# Tuning a minibinder against a Marinobacter helix-turn-helix protein

The surface this minibinder covers is mostly helical, a stretch of aromatic and aliphatic side chains mixed with polar and charged ones. It belongs to a helix-turn-helix protein from Marinobacter, and the 81-residue binder meets it mainly through its fourth and fifth helices. Every structure and outcome here is computed, with no binding measured in the lab.

Target: MGSRLNSDRSSDEAKRRRKQAGMYLKNLRNHTGMTQKELAHKVGLEYYTFVSQIENGSGRVPVELYGNFAKAYEVDTQAFARFLIRLYDPALYTWLFYHSQEQSIEDQYLALIAKSE

Starting binder: MSEEEMFKDVDFEKLAKMSLEEAIDFIVENYPPENFEKFLIYALKQALKPGSSDKVSDMIIELYSEEGLEKLKKKAEEKAQ

Co-folded model of the target and the binder:
């Protein structure tokens, strides 16, 4: 498989992962009972449409707001950040949280993105 | 019934060590389909607790993927027949 053919599929996979993250974030918000407007206010976003974009996968949580989002959802900030990095930036996740000496970092990355389909 | 009461006895670290197929079988055997989304949300919150292992997060990502959800639906339909 040539990397040239994978550029469009790589973009599609990134969008799929953002959509998956957005689905989890929407479910966390609904569990708290907050509207998108209430969440936007709590995390310091001026417009609730940014929350809508994050939840449908058109955008992603800005990294500087990970803590604010975690606090709003009442979840652990470090666990939340690690979870989002895994979805948004699987290469970075692999390098930061490499778990096996028997697999290369590249092999772990390829396995990670294959699971997210 | 609260999600805590429904899922309090689930050992998520043990579940996370199962294969995808084994985890799907566990969910289908123990819960009706209307509780699958509640289970996945509860499991996500367990993965977001302090000190939770990456294996729990890995399982949740795999289960709540397009492939995982499709397999859950298929297994539930097979048991309904």

Each mutant is built on, and compared with, the best design so far, called the template. Substitutions are always in the binder.

## 1. What does p.Ile27Leu + p.Asp54Gly do?

Binder Ile27, in helix 3, has no lasting target contact. Asp54, in helix 5, forms a salt bridge with target Arg82 and a hydrogen bond with target Tyr93.

Result: Predicted affinity increases sharply, and this mutant becomes the template. Leu27 also stays off the target, and Gly54 gives up both bonds. Binder Leu40 gains contact with target Tyr24, but the contacts do not readily explain so large a gain.

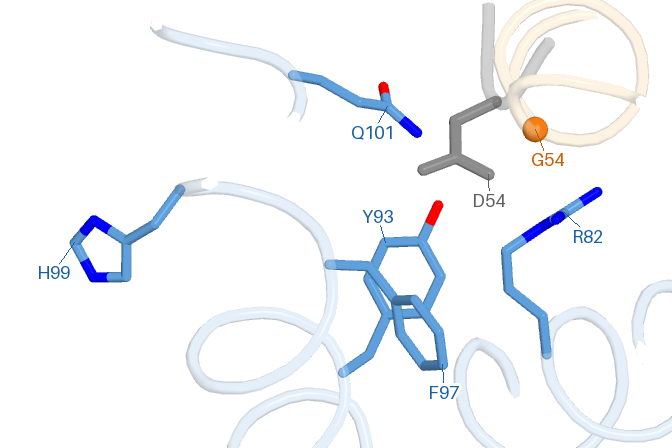
Position 54 in p.Asp54Gly near target Arg82 and Tyr93, with the old side chain gray, the new residue orange and the target blue. Only one of the repeated predictions is pictured each time, with dashes for its possible hydrogen bonds; only those that persist from model to model count as bonds in the text.

## 2. What happens with the reversal, p.Gly54Asp?

The template's Gly54 only grazes target Arg82 and Tyr93.

Result: Computed binding goes up, giving a new template. Asp54 recovers its salt bridge and hydrogen bond, as suits a carboxylate beside arginine. Only Leu27 now differs from the start, so it accounts for the earlier gain, perhaps by adjusting the binder's own packing.

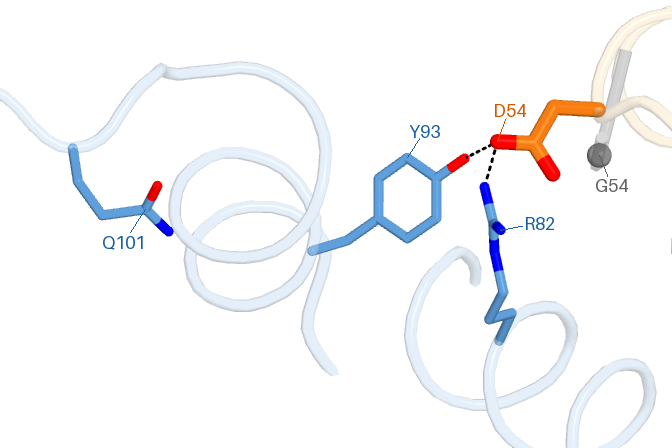
The p.Gly54Asp substitution beside target Arg82 and Tyr93.

## 3. How does p.Leu44Met + p.Tyr64Phe fare?

Leu44, in helix 4, nestles against target Tyr24, Leu28 and Phe83. Tyr64, in a binder loop, lies against target Tyr24 and hydrogen-bonds to it through its backbone.

Result: Predicted affinity decreases steeply. Met44 trades target Phe83 for Asn27, and Phe64 hardly reaches the surface. Either could be responsible.

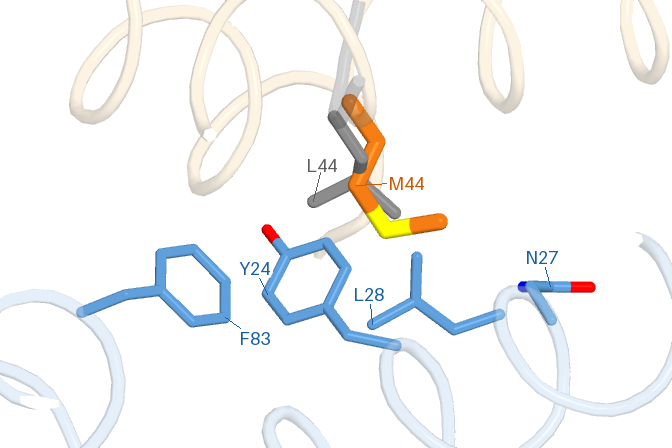
The p.Leu44Met substitution among target Tyr24, Asn27, Leu28 and Phe83.

## 4. What about p.Glu37Lys + p.Asp58Asn?

Glu37, in helix 4, rests on target Asn27. Asp58, in helix 5, makes a salt bridge with target Arg86.

Result: Computed binding goes down. Lys37 only brushes Asn27, while neutral Asn58 holds Arg86 by a hydrogen bond. The lost charge pairing is a plausible cause, though Lys37 may contribute.

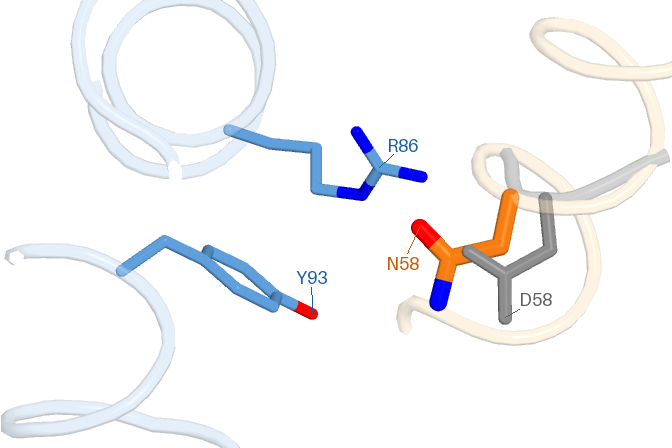
The p.Asp58Asn substitution near target Arg86 and Tyr93.

## 5. What comes of p.Leu40Lys + p.Leu48Arg?

Both leucines sit in helix 4. Leu40 touches target Tyr24; Leu48 contacts target Val75, Ala79, Phe80 and Phe83, and shares a backbone hydrogen bond with Asp76.

Result: A large decrease in predicted affinity follows. The binder cannot be placed reliably, probably because positive charges suit these largely nonpolar sites poorly.

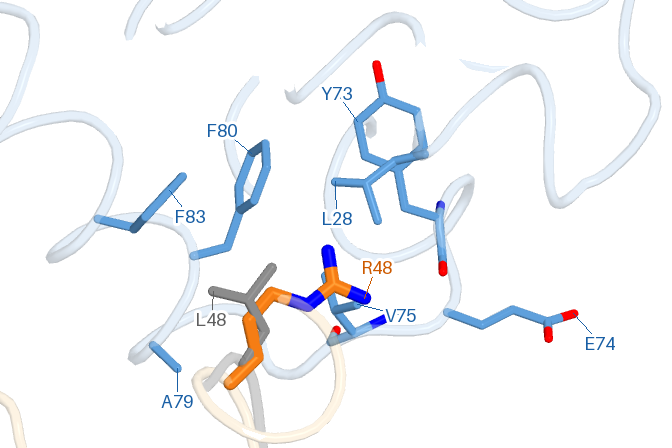
The p.Leu48Arg mutant laid onto the template's pose, near target Val75, Phe80 and Phe83.

## 6. Does p.Lys49His + p.Tyr64Phe matter?

Lys49, in a binder loop, skims target Asp76 and Ala79. Tyr64 leans on target Tyr24.

Result: Computed binding is essentially unchanged, and the template stays. His49 remains peripheral, and Phe64 keeps both the packing and the backbone bond to Tyr24. The hydroxyl at 64 seems dispensable, which points to Met44 as the problem in mutant 3.

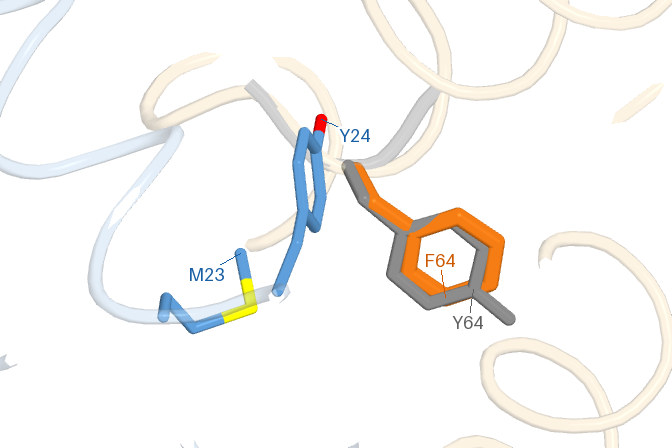
The p.Tyr64Phe substitution beside target Met23 and Tyr24.

## 7. What follows from p.Leu44Phe + p.Lys45Ser?

Leu44 spans target Tyr24, Leu28 and Phe83. Its helix neighbor Lys45 has only glancing contacts, including target His31 and Tyr73.

Result: Predicted affinity decreases drastically. No dependable pose emerges. A bulky ring at 44 may fit badly, but its effect cannot be separated here from that of Ser45.

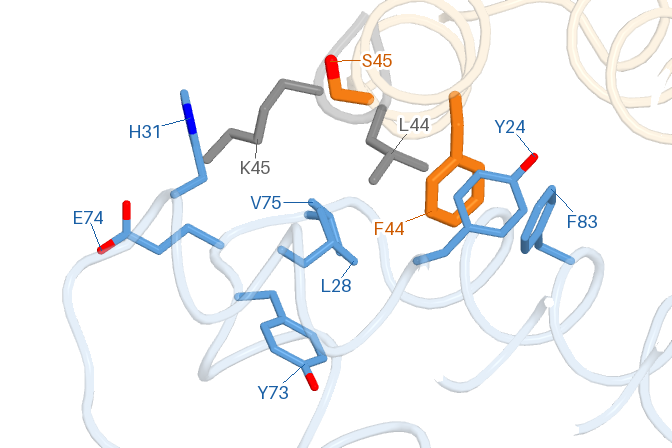
The p.Leu44Phe + p.Lys45Ser pair near target Tyr24, Leu28, His31 and Phe83.

## 8. How does p.Ile41Leu + p.Leu44Gln compare?

Ile41, in helix 4, sits against target His31, about a turn from Leu44 and its hydrophobic patch.

Result: Computed binding goes down a long way. Leu41 shifts to target Asn27. Gln44 hydrogen-bonds to target Tyr24 but leaves Leu28 and Phe83, suggesting that polar bonds do not repay the lost packing.

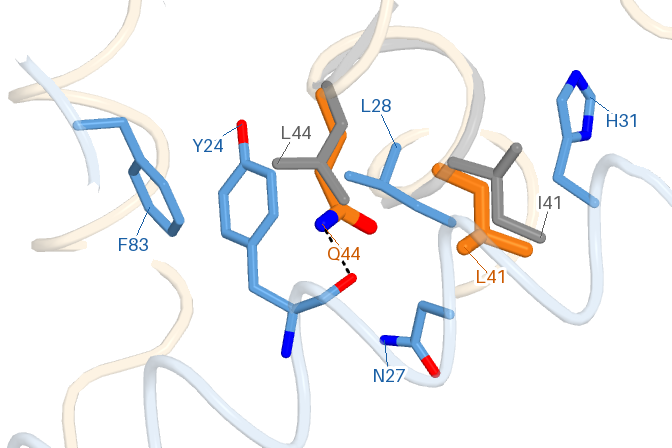
The p.Ile41Leu + p.Leu44Gln pair with target Tyr24, Asn27, Leu28, His31 and Phe83.

## 9. What is the effect of p.Lys49Tyr + p.Ile61Lys?

Lys49 lies at the interface's rim. Ile61, in helix 5, contacts target Phe83, Arg86 and Leu87, and its backbone bonds to Gln20.

Result: Predicted affinity decreases heavily. The binder's placement becomes uncertain. Lys61 is the likelier cause, since it would bring a positive charge next to nonpolar residues and an arginine.

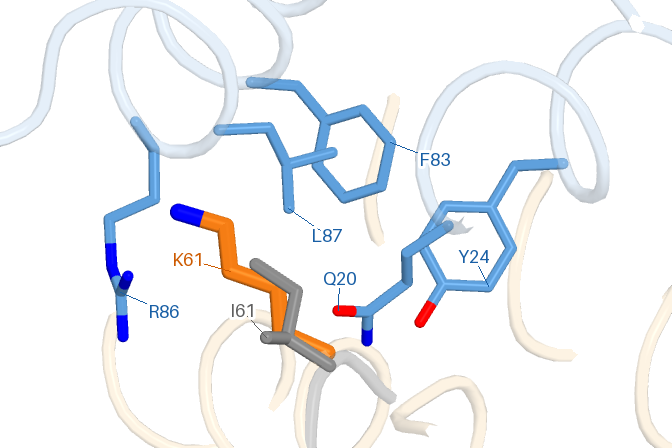
The p.Ile61Lys mutant laid onto the template's pose, near target Phe83, Arg86 and Leu87.

## 10. What does p.Leu40Gln do alone?

Leu40 offers a nonpolar side chain to target Tyr24.

Result: Computed binding goes down. Gln40 still touches Tyr24 and adds a hydrogen bond to target Asn27, but binder Tyr64 loses its backbone bond to Tyr24. The ring apparently prefers a hydrophobic neighbor here.

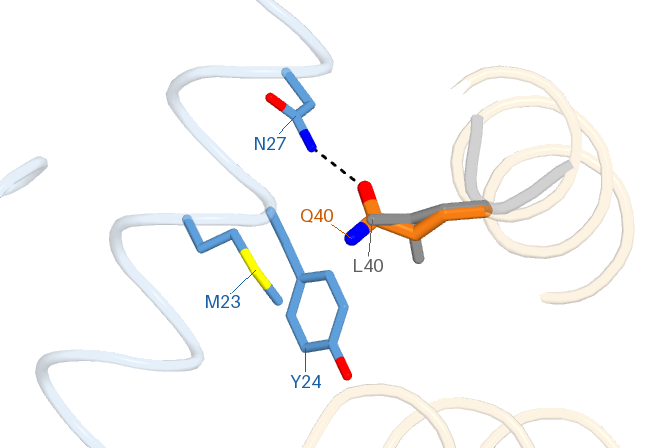
The p.Leu40Gln substitution near target Met23, Tyr24 and Asn27, with the old binder laid onto the new pose.

## 11. What about p.Ile41Val + p.Leu48Met?

Ile41 touches target His31, while Leu48 lies among target Val75, Ala79, Phe80 and Phe83.

Result: Predicted affinity increases, and both substitutions enter the template. Val41 contacts target Asn27 as well as His31. Met48 exchanges Ala79 for Leu28 and keeps the backbone bond to Asp76, while binder Ala47 now meets Phe83. Flexible methionine may fill this site better, though neither change is tested alone.

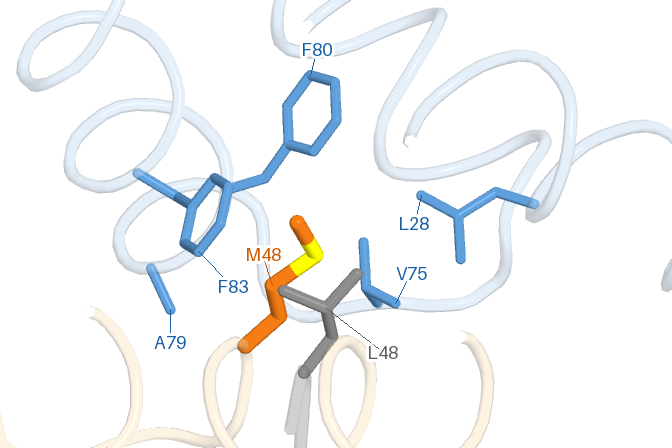
The p.Leu48Met substitution among target Leu28, Val75, Ala79, Phe80 and Phe83.

## 12. How does p.Leu44Ala fare?

In the new template, Leu44 still bridges target Tyr24, Leu28 and Phe83.

Result: Computed binding goes down sharply. The complex has no trustworthy pose. A lone methyl group probably cannot reach across the patch, leaving a gap in the interface.

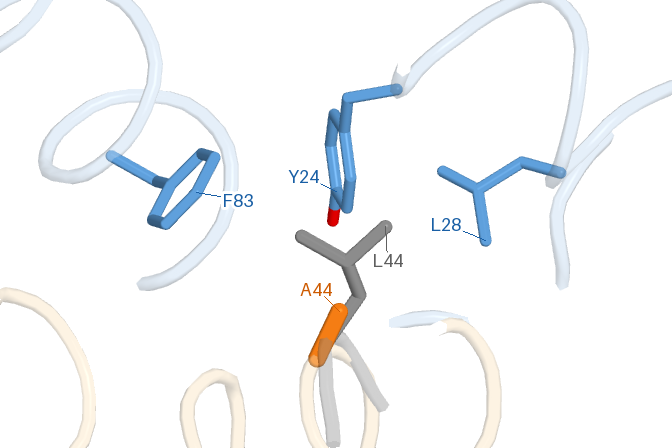
The p.Leu44Ala substitution facing target Tyr24, Leu28 and Phe83.

## 13. What happens with p.Val41Glu + p.Leu44Gln?

Val41 rests against target Asn27 and His31, beside the patch that Leu44 covers.

Result: The decrease in predicted affinity is large. Glu41 merely brushes His31, and Gln44 keeps target Tyr24 and Leu28 but loses Phe83. Binder Leu40 and Ile60 also stop packing against Tyr24, so the polar pair seems to loosen neighboring contacts.

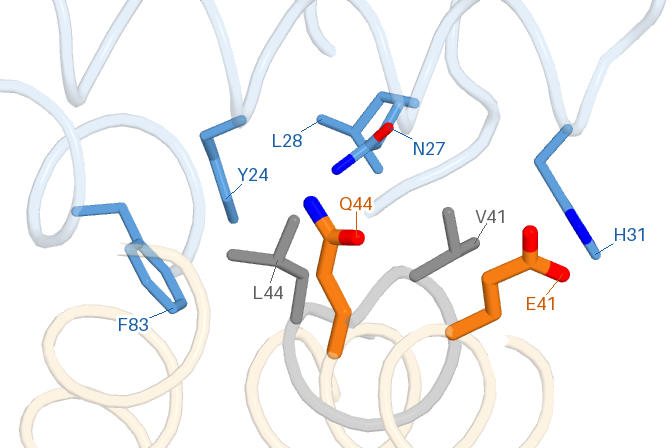
The p.Val41Glu + p.Leu44Gln pair with target Tyr24, Leu28, His31 and Phe83.

## 14. What comes of p.Val41Ala + p.Ser65Arg?

Val41 contacts target Asn27 and His31. Ser65, in a binder loop, passes lightly by target Gln20, Tyr24 and Lys115 through Glu117.

Result: Computed binding goes down substantially. Ala41 retains His31 and bonds to Asn27 through its backbone, while Arg65 stays marginal. Binder Ala47 and Ser57 both lose target Phe83, hinting at a shifted fit that either substitution could cause.

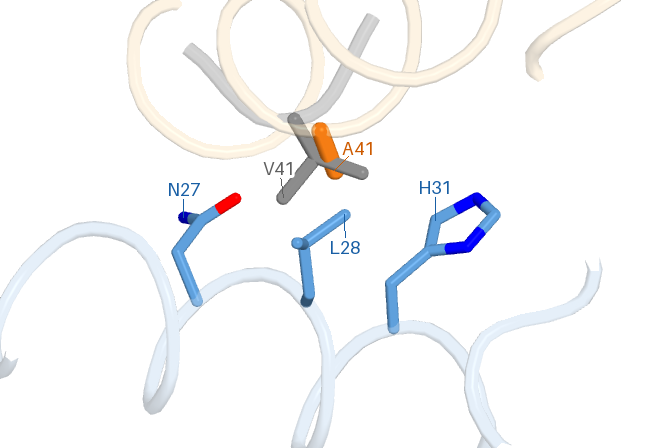
The p.Val41Ala substitution near target Asn27, Leu28 and His31.

## 15. What does p.Leu44Phe do alone?

Leu44 sits between the target's Tyr24 and Phe83 rings, next to Leu28.

Result: Predicted affinity again decreases steeply. Phe44 keeps Leu28 and Phe83 but loses Tyr24, and binder Met48 slips off Leu28. Hydrophobicity is apparently not enough, and shape matters too.

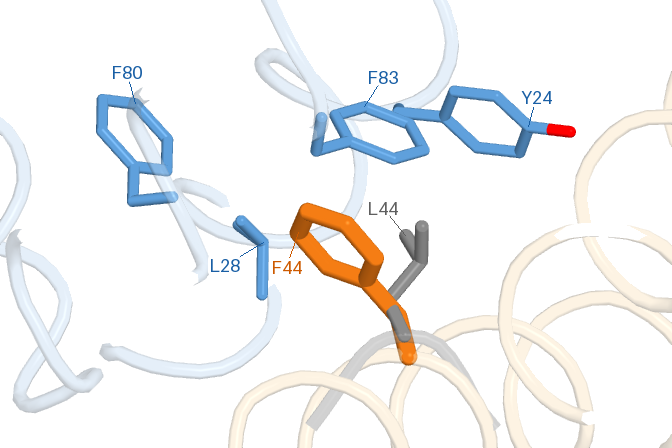
The p.Leu44Phe substitution among target Tyr24, Leu28, Phe80 and Phe83.

## 16. How does p.Val41Glu + p.Leu44Ile compare?

Val41 covers target Asn27 and His31, and Leu44 reaches from target Tyr24 to Phe83.

Result: Computed binding goes down markedly. Glu41 loses His31, and Ile44 trades Phe83 for Asn27. Branching nearer the backbone may limit isoleucine's reach, though Glu41 could share the blame.

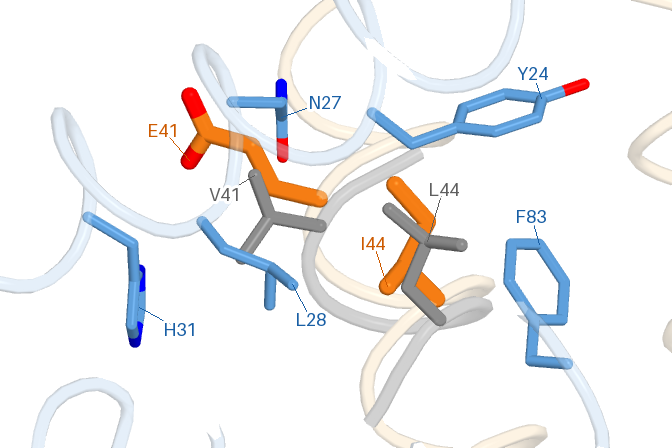
The p.Val41Glu + p.Leu44Ile pair with target Tyr24, Asn27, His31 and Phe83.

## 17. Does p.Glu62Gln matter?

Glu62, in helix 5, has only slight contact with target Lys115.

Result: Predicted affinity holds about level, so the template is kept. Gln62 makes no persistent contact, suggesting that the charge contributes little.

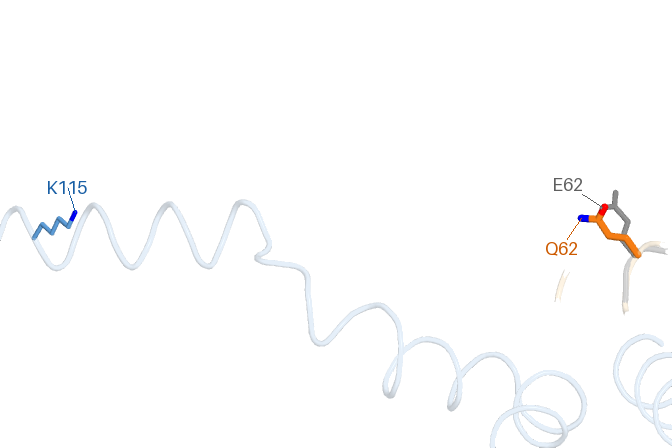
The p.Glu62Gln substitution near target Lys115.

## 18. What is the effect of p.Ile60Ala + p.Tyr64Gln?

Ile60, in helix 5, lies against target Tyr24 and Phe83. Tyr64 also touches Tyr24, and both binder residues bond to it through their backbones.

Result: Computed binding goes down by a wide margin. Ala60 leaves the target, while Gln64 stays on Tyr24 and hydrogen-bonds to Asn27. Binder Leu40 loses Tyr24 too, so the nonpolar cover around that ring probably thins.

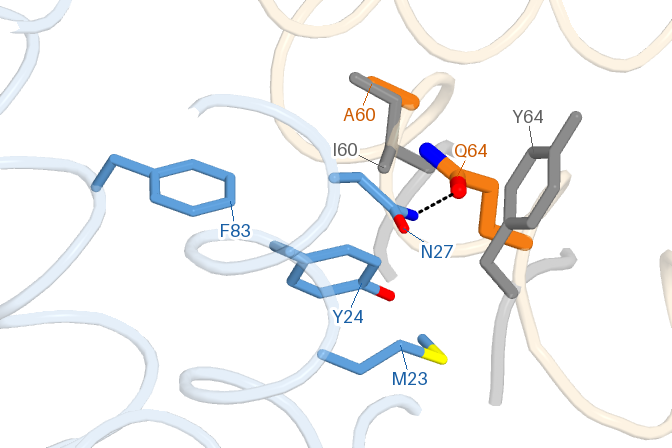
The p.Ile60Ala + p.Tyr64Gln pair near target Met23, Tyr24, Asn27 and Phe83.

## What this target wants

The best design is mutant 11, carrying p.Ile27Leu + p.Ile41Val + p.Leu48Met, with a predicted affinity far above that of the start.

Final binder: MSEEEMFKDVDFEKLAKMSLEEAIDFLVENYPPENFEKFLVYALKQAMKPGSSDKVSDMIIELYSEEGLEKLKKKAEEKAQ

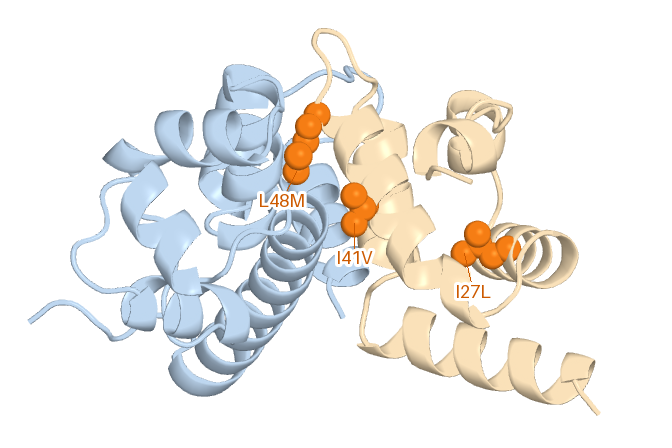
The final complex, with the target pale blue, the binder pale orange and side chains that differ from the start as orange spheres.

The predictions favor a closely fitted hydrophobic core. Binder Leu44 is central: no replacement tried is seen to span target Tyr24, Leu28 and Phe83 together. Around it they favor Leu40 and an aromatic residue at 64 against Tyr24, Ile60 and Ile61 against Phe83, and the combination of Val41 by His31 with Met48 by Leu28 and Phe80.

At the edge, Asp54 is favored opposite target Arg82, and probably Asp58 opposite Arg86. Binder Leu27 helps without touching the target, while His49 and Gln62 appear tolerated. The predictions argue against resizing or reshaping position 44, and against polar or charged side chains in the core, even when they add a hydrogen bond.